The site on this winged helix-turn-helix DNA-binding protein from Campylobacter posed a problem of mixed chemistry. Across its helices and loops, small hydrophobic patches lay among glutamates, arginines and other charged side chains. A binder had to cover the greasy parts without stranding a charge or pressing like charges together.

The target sequence: MIADTSINGYKASMEKHEAQRVIILRELEKHPEGMTRRMLSRATNIETSTISARVNELIKAQVLDEPFRDKCPITNIEVKWLQIRGSDV

The starting binder, a nanobody (VHH): QVQLVESGGGLVQAGGSLRLSCTASGYTLIIFRMAWYRQAPGKERELVAAIGLIGTTTYADSVKGRFTISRDNTKNTVSLQMDSLKPEDTAVYYCNARGIDDEELKIIDFWGQGTQVTVSS

Modelled complex:
């Protein structure tokens, strides 16, 4: 089948990205204290660069925020921590 | 566009129970939070209970221990079991679903039409 693979590839990428966002949201829900990008990468087995891309999308959408900085327990580097935007209003 | 269909409101005596139900349909996006809000006459709309993707719940202090929110992700249905109802629970109850529009990557809130709950003395 030599159908329009660019359209099928685009749709498959959208479905993959959506699934990754769901995986990230589920993980952050387990940890209301927040997580770093590297902690998410380790917990989800998704590469950190991919985590960063999906997280940036979720921040732009105002689903996540970065309320504080602290040392990442994995890297020992001070970074912003992620939480699902609190609140309800 | 998502449609929310609410049911279960009505008139009940104090101490009684009601179960509200709300089903989201007509969607293809992630709904990562569902909730019930209420608004009594002369008051602002307030959160009653919310539930996340994995079942993490939040309750207003005034309903803790009396109300239970639950969610069926396979049907995108949220329910609110309301026990030990009091006259101050009288309000219009609104279902809310919060999702992400994958094309525009922004939060979208969907609201039901509201269902009246009246608790008589």
């Amino acid at each position: 089948m030599i159908a329009d693979t660019s359209i099928n590839g685009y749709k498959a990428s959208m479905e993959k990205h959506e699934a990754q966002r769901v995986i990230i949201l589920r993980e952050l829900e387990k940890h209301p204290e927040g997580m770093t990008r590297r902690m998410l990468s380790r917990a989800t087995n998704i590469e950190t660069s991919t985590i960063s891309a999906r997280v940036n999308e979720l921040i732009k959408a105002q689903v996540l925020d970065e309320p504080f900085r602290d040392k990442c327990p994995i890297t020992n580097i001070e970074v912003k921590w992620l939480q699902i935007r609190g609140s309800d209003v | 566009q998502v449609q929310l269909v609410e049911s279960g409101g009505g008139l009940v005596q104090a101490g009684g129970s009601l179960r509200l139900s709300c089903t989201a349909s007509g969607y293809t996006l992630i709904i990562f939070r569902m909730a019930w809000y209420r608004q009594a006459p002369g008051k602002e709309r307030e959160l009653v209970a919310a539930i996340g993707l994995i079942g993490t719940t939040t309750y207003a202090d005034s309903v803790k221990g009396r109300f239970t929110i639950s969610r069926d992700n396979t049907k995108n249905t949220v329910s609110l079991q309301m026990d030990s109802l009091k006259p101050e629970d009288t309000a219009v109850y609104y279902c809310n679903a919060r999702g992400i529009d994958d094309e525009e990557l922004k939060i979208i809130d969907f609201w039901g039409q509201g269902t009246q709950v009246t608790v008589s003395s």

Residues were numbered sequentially along each chain, not by an antibody scheme. All structures and outcomes came from computer prediction, and none was confirmed by experiment. Each mutant was built on the best design so far, called the reference, and compared with it.

## Mutant 1: I54M

The binder's I54, in CDR2, lay against the target's R26, E29 and K30, and its backbone hydrogen-bonded to E29. With I54M, the binder was predicted to bind the target far less tightly. No reliable bound structure emerged, and the mutation was dropped. Methionine is longer and more flexible than β-branched isoleucine, so it may have fitted poorly against this helix.

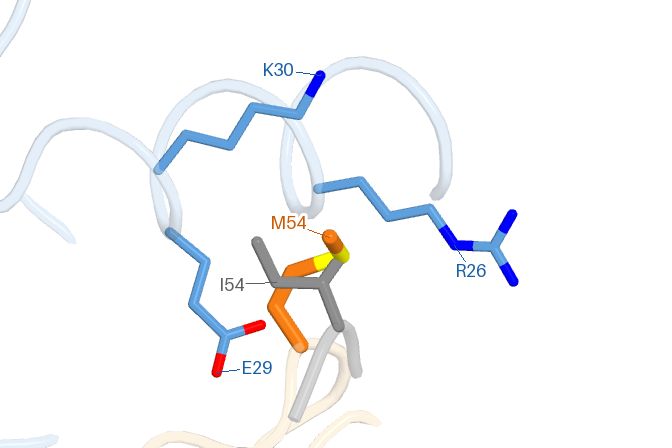
I54M near the target's R26, E29 and K30, with the old side chain in gray, the new one in orange and target residues in blue. These views use one predicted model apiece and draw its polar contacts as dashes; the text goes by what most predictions agree on, which may be fewer bonds.

## Mutant 2: I30S+L53F+I107L

The binder's I30 touched the target's E18 and V22. Its L53 touched target L25 and R26, with a backbone hydrogen bond to E29, while its I107 met target Q62 and V63 and bonded backbone to backbone with A61.

Scored against the target, this variant showed a large loss in predicted affinity and was discarded. The model could not place it with confidence. Hydrophobic contacts in all three CDRs had changed together, so no single mutation could be blamed.

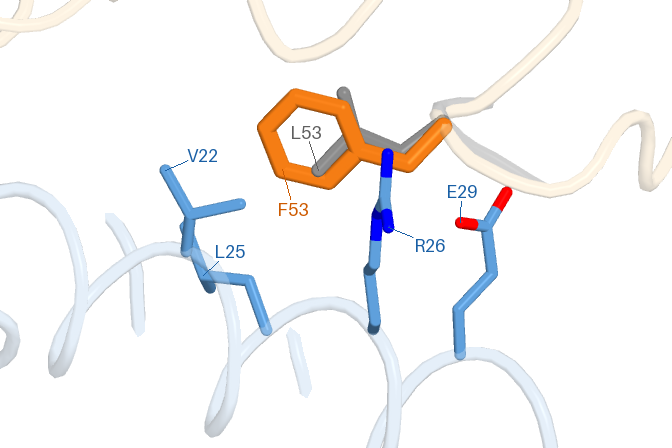
L53F with the target's V22, L25, R26 and E29.

## Mutant 3: L105I

In CDR3, the binder's L105 rested on the target's E57. In predicted binding, the L105I variant was essentially unchanged. Isoleucine touched target R21 as well as E57, but the binder's D102 lost its salt bridge to R21. The gain and loss may have cancelled, and the starting design remained the reference.

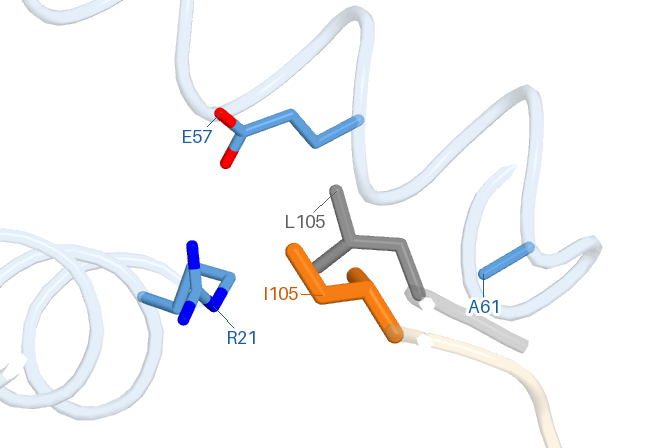
L105I beside the target's R21, E57 and A61.

## Mutant 4: I54V+D102N

The binder's I54 contacted target R26, E29 and K30. Its D102 formed a salt bridge with target R21 but also pressed against E18, a like charge. With I54V+D102N, the computed affinity rose, and this mutant became the reference.

Valine kept the contacts of isoleucine, while asparagine hydrogen-bonded to both E18 and R21. A neutral amide can donate to a carboxylate and accept from an arginine, which suits a spot between opposite charges. Relief of repulsion was a plausible cause of the gain, although neither mutation was tested alone.

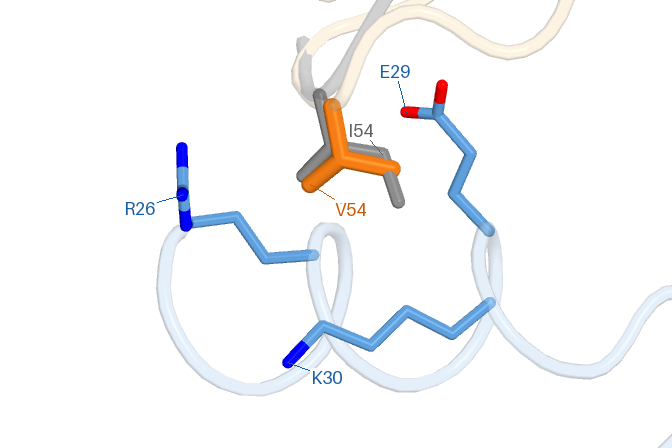
I54V against the target's R26, E29 and K30.

## Mutant 5: R33H+G55T+I107V

In the new reference, the binder's R33 had no steady partner, its G55 made a backbone hydrogen bond to target E29, and its I107 lay on target Q62 and V63. Introduced together, R33H+G55T+I107V severely compromised the predicted affinity and were not kept.

There was no dependable complex to inspect. Threonine cannot adopt every backbone shape open to glycine and might have distorted CDR2, but either of the other mutations could have been responsible.

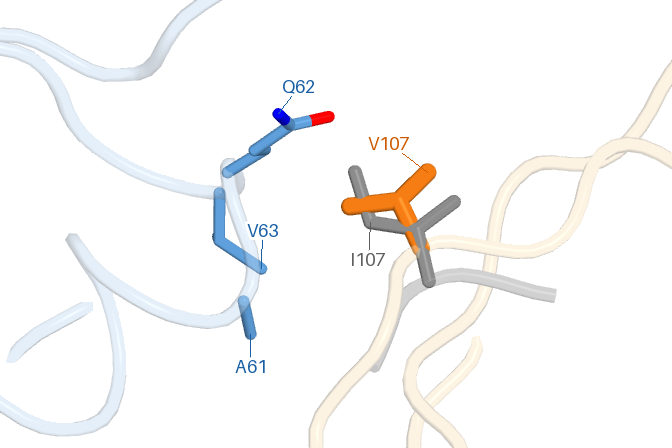
I107V with the target's A61, Q62 and V63.

## Mutant 6: I100F+K106G

The binder's I100 sat on the target's V63, and its K106 only grazed A61. With I100F+K106G, the binder was expected to bind less tightly, so the reference stood.

Phenylalanine reached target R21, L58 and A61 in addition to V63, but the binder's L105 lost the contact it had with R21. The ring may have crowded its neighbors, or glycine may have loosened CDR3. Touching more of the target did not guarantee a better design.

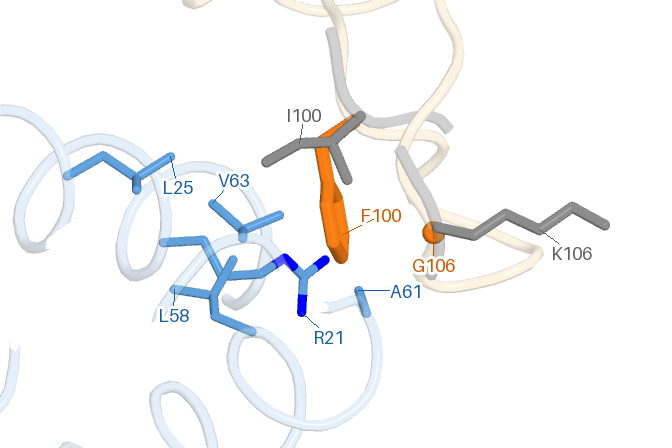
I100F+K106G with the target's R21, L25, L58, A61 and V63.

## Mutant 7: F32Y

The binder's F32, in CDR1, leaned on the target's V63. Against the target, F32Y gave a gain in predicted affinity and was carried into the reference.

Tyrosine kept V63 and also reached target L25. Because this mutation came alone, the gain belonged to it. No new hydrogen bond appeared for the hydroxyl, so the likelier reason was fuller coverage of the hydrophobic patch by a slightly longer aromatic side chain.

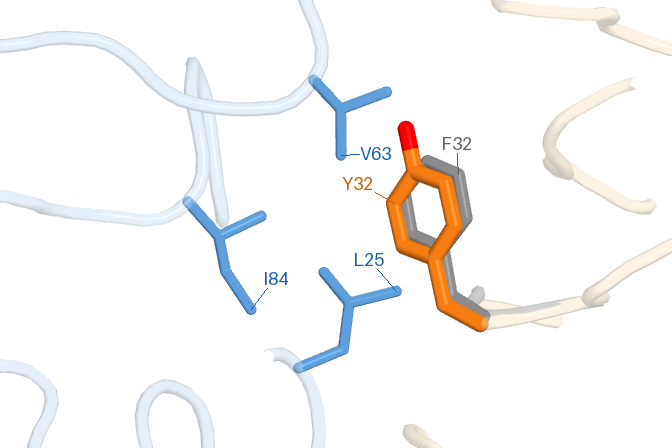
F32Y among the target's L25, V63 and I84.

## Mutant 8: I100V+K106T

The binder's I100 still touched target V63, and its K106 was at the fringe of A61. The modelled binding of the I100V+K106T variant was about the same, and the pair was not adopted.

Valine held V63, threonine stayed marginal, and the binder's I107 regained its backbone hydrogen bond to target A61. Compact, branched side chains seemed sufficient at both positions.

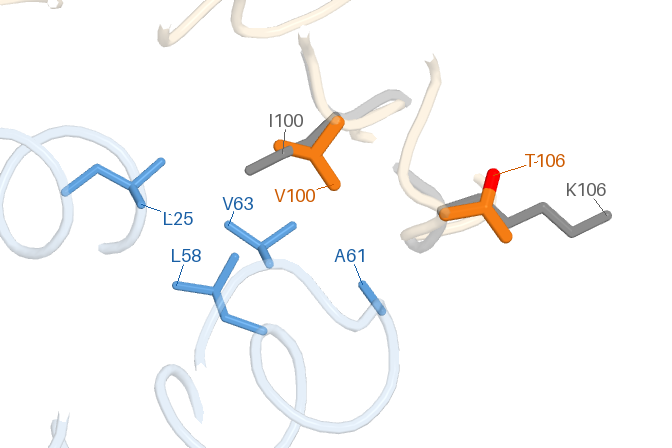
I100V+K106T with the target's L25, L58, A61 and V63.

## Mutant 9: R98L

The binder's R98, at the base of CDR3, merely brushed the target's G86. With R98L, the predicted affinity fell sharply, no trustworthy bound arrangement was found, and arginine was retained. So faint a contact did not explain the result. Arginine may have supported the shape of the binder's own loops.

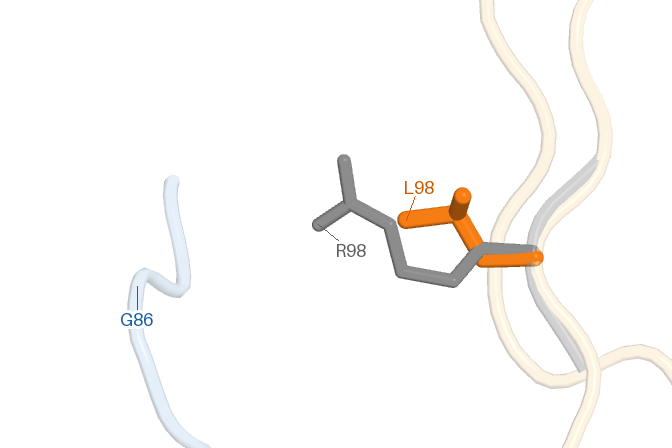
R98L, laid onto the earlier design's pose, near the target's G86.

## Mutant 10: T56I+T58K

The binder's T56 hydrogen-bonded to target E29 through both backbone and side chain, and touched V89. Its T58 lay on target D88 and hydrogen-bonded to that residue's backbone. Placed in the binder, T56I+T58K weakened the computed affinity and were set aside.

Isoleucine kept the backbone bond and packing with E29 but lost the side-chain bond and V89. Lysine touched D88 without a hydrogen bond. Either missing hydroxyl could have mattered.

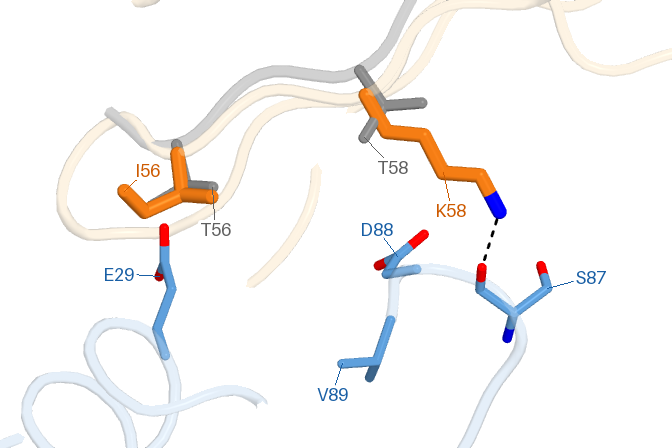
T56I+T58K with the target's E29, S87, D88 and V89.

## Mutant 11: T56I+L105I

Here the binder's T56, bonded to target E29, was changed along with its L105, which now touched target R21 and E57. With T56I+L105I, the modelled binder held the target less tightly, and the reference stayed.

Position 56 lost the same contacts as before, and I105 touched only E57. Since L105I had been neutral in an earlier background, suspicion fell mainly on T56I.

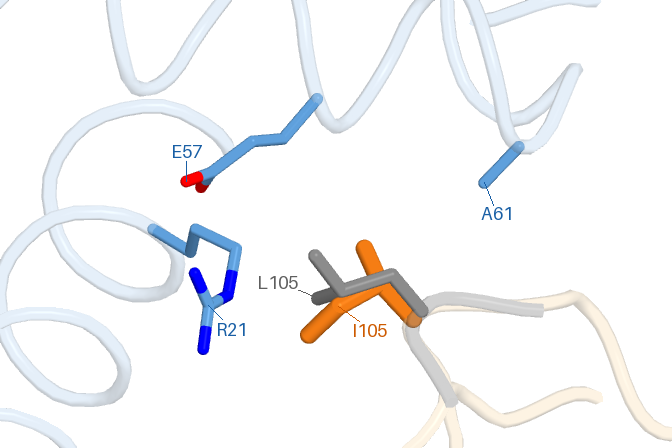
L105I with the target's R21, E57 and A61.

## Mutant 12: T56I

This mutant changed only the binder's T56, the partner of target E29 and V89. On its own, T56I scored as a loss in predicted affinity and was rejected.

The side-chain bond to E29 and the V89 contact disappeared again, and the binder's T58 lost its bond to the backbone of target D88. Isoleucine shares threonine's branching but offers a carboxylate no hydrogen-bond donor. That probably accounted for the loss, and could have explained the two preceding results too.

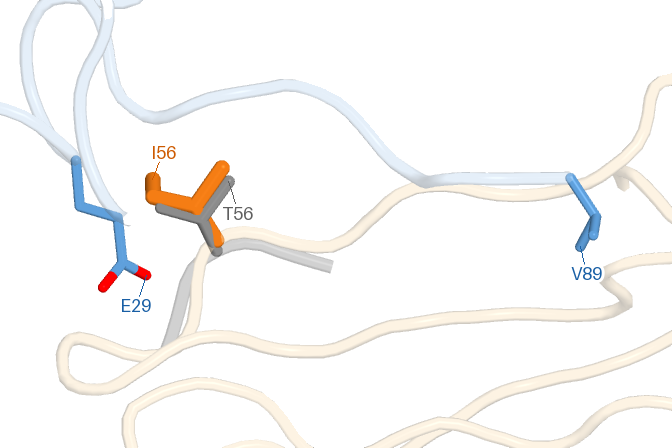
T56I beside the target's E29 and V89.

## Mutant 13: I51H+T56S+N102D

The binder's I51 scarcely reached target V89, its T56 bonded to target E29, and its N102 bridged target E18 and R21. Predicted binding of the I51H+T56S+N102D variant was badly impaired, and it went no further.

The model settled on no convincing complex. Aspartate would have restored the repulsion with E18, and histidine may have disturbed the packing beneath CDR2. Serine kept a hydroxyl, but this combination could not show whether that was enough.

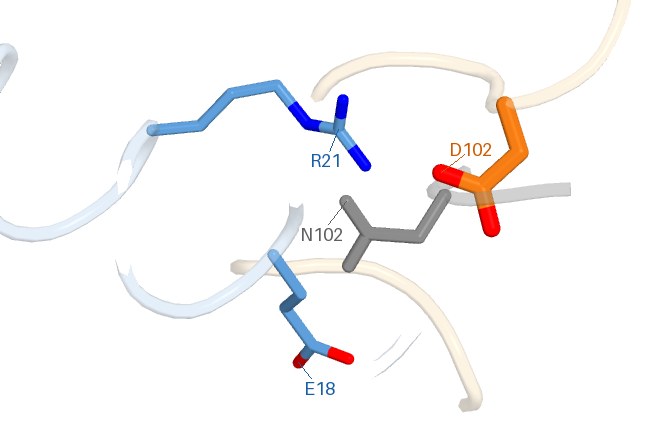
N102D, laid onto the earlier design's pose, with the target's E18 and R21.

## Mutant 14: T28G+T58K+K106T

The binder's T28 and K106 made only glancing contact with target E18 and A61, respectively, while its T58 hydrogen-bonded to the backbone of target D88. With T28G+T58K+K106T, the expected affinity rose, making this the reference.

Glycine had no steady contact, T106 remained peripheral, and K58 lay on D88 without the old hydrogen bond. The contacts did not explain the gain. Lysine near an acidic residue may have helped, though no salt bridge appeared, and none of the three mutations was isolated.

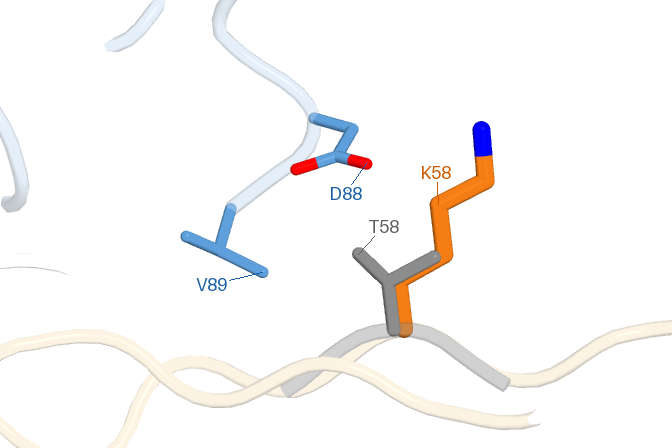
T58K next to the target's D88 and V89.

## Mutant 15: L29V

The binder's L29, in CDR1, had no lasting contact with the target. Introducing L29V compromised the predicted affinity, so leucine stayed.

Valine made no steady contact either, yet the interface shifted. The binder's Y32 lost target I84, its R33 lost a salt bridge to D88, and its N102 lost the bond to R21. Meanwhile its G55 gained a backbone bond to target E29 and its I107 touched Q62. Leucine probably helped position CDR1 from within.

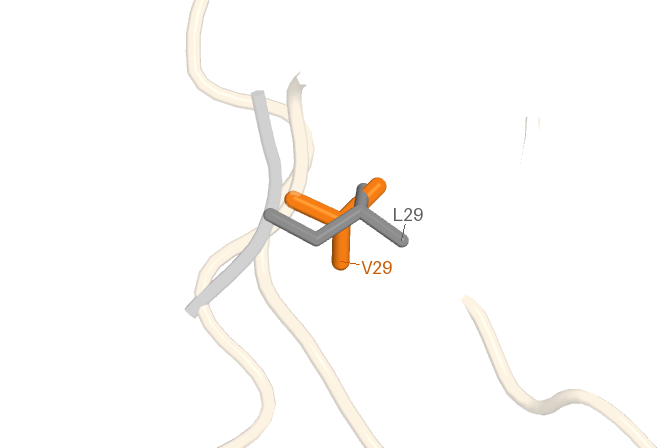
L29V, with no target residue close enough to be drawn.

## Mutant 16: T56V+R98Q

The binder's T56 engaged target E29 and V89, and its R98 skimmed target R85 and G86. With T56V+R98Q, the binder was predicted to bind less tightly, leaving the reference in place.

Valine lost the side-chain bond to E29 and the V89 contact, and glutamine found no steady partner. Backbone bonds gained from binder G55 to target E29 and from binder I107 to target A61 did not compensate. Valine is nearly threonine's shape, which pointed again to the hydroxyl, although R98Q may have contributed.

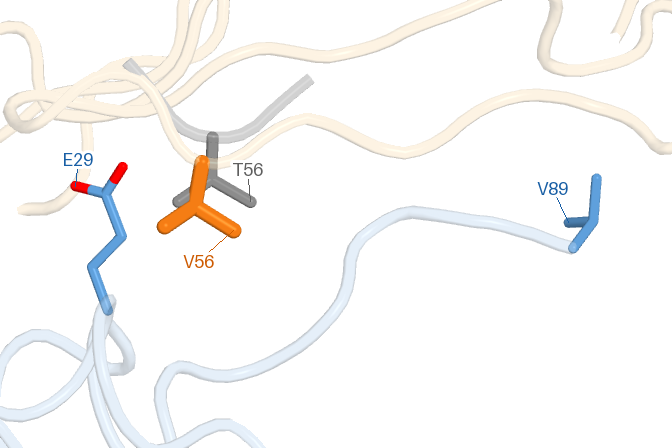
T56V with the target's E29 and V89.

## What this target wanted from a binder

The best design was mutant 14, carrying T28G+F32Y+I54V+T58K+D102N+K106T relative to the start. Its predicted binding was far better than the starting design's, and its interface was modelled with confidence.

The final sequence: QVQLVESGGGLVQAGGSLRLSCTASGYGLIIYRMAWYRQAPGKERELVAAIGLVGTTKYADSVKGRFTISRDNTKNTVSLQMDSLKPEDTAVYYCNARGIDNEELTIIDFWGQGTQVTVSS

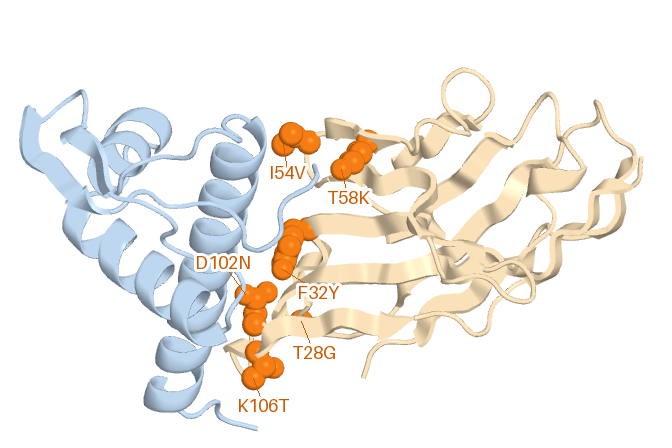
The whole final complex, with the target in pale blue, the binder in pale orange and side chains that differ from the start as orange spheres.

The predictions favored covering the target's hydrophobic patch with tyrosine at binder position 32, against L25, V63 and I84, supported by aliphatic side chains at binder positions 100 and 107 on V63. The binder's I30 and L105 added packing around target R21.

Target E29 anchored CDR2, taking backbone hydrogen bonds from binder positions 53, 54 and 56. The predictions favored threonine at 56, probably for its hydroxyl, and a compact, branched residue at 54. With less certainty, they favored neutral asparagine at binder position 102, between target E18 and R21. The binder's R33 and K58 placed positive charge by target D88, though their separate value was untested.

The predictions argued against methionine at binder position 54, a purely hydrophobic side chain at 56 and, more tentatively, an acid at 102 or a large ring at 100. They also favored keeping the binder's L29 and R98, which mattered despite having little or no contact with the target.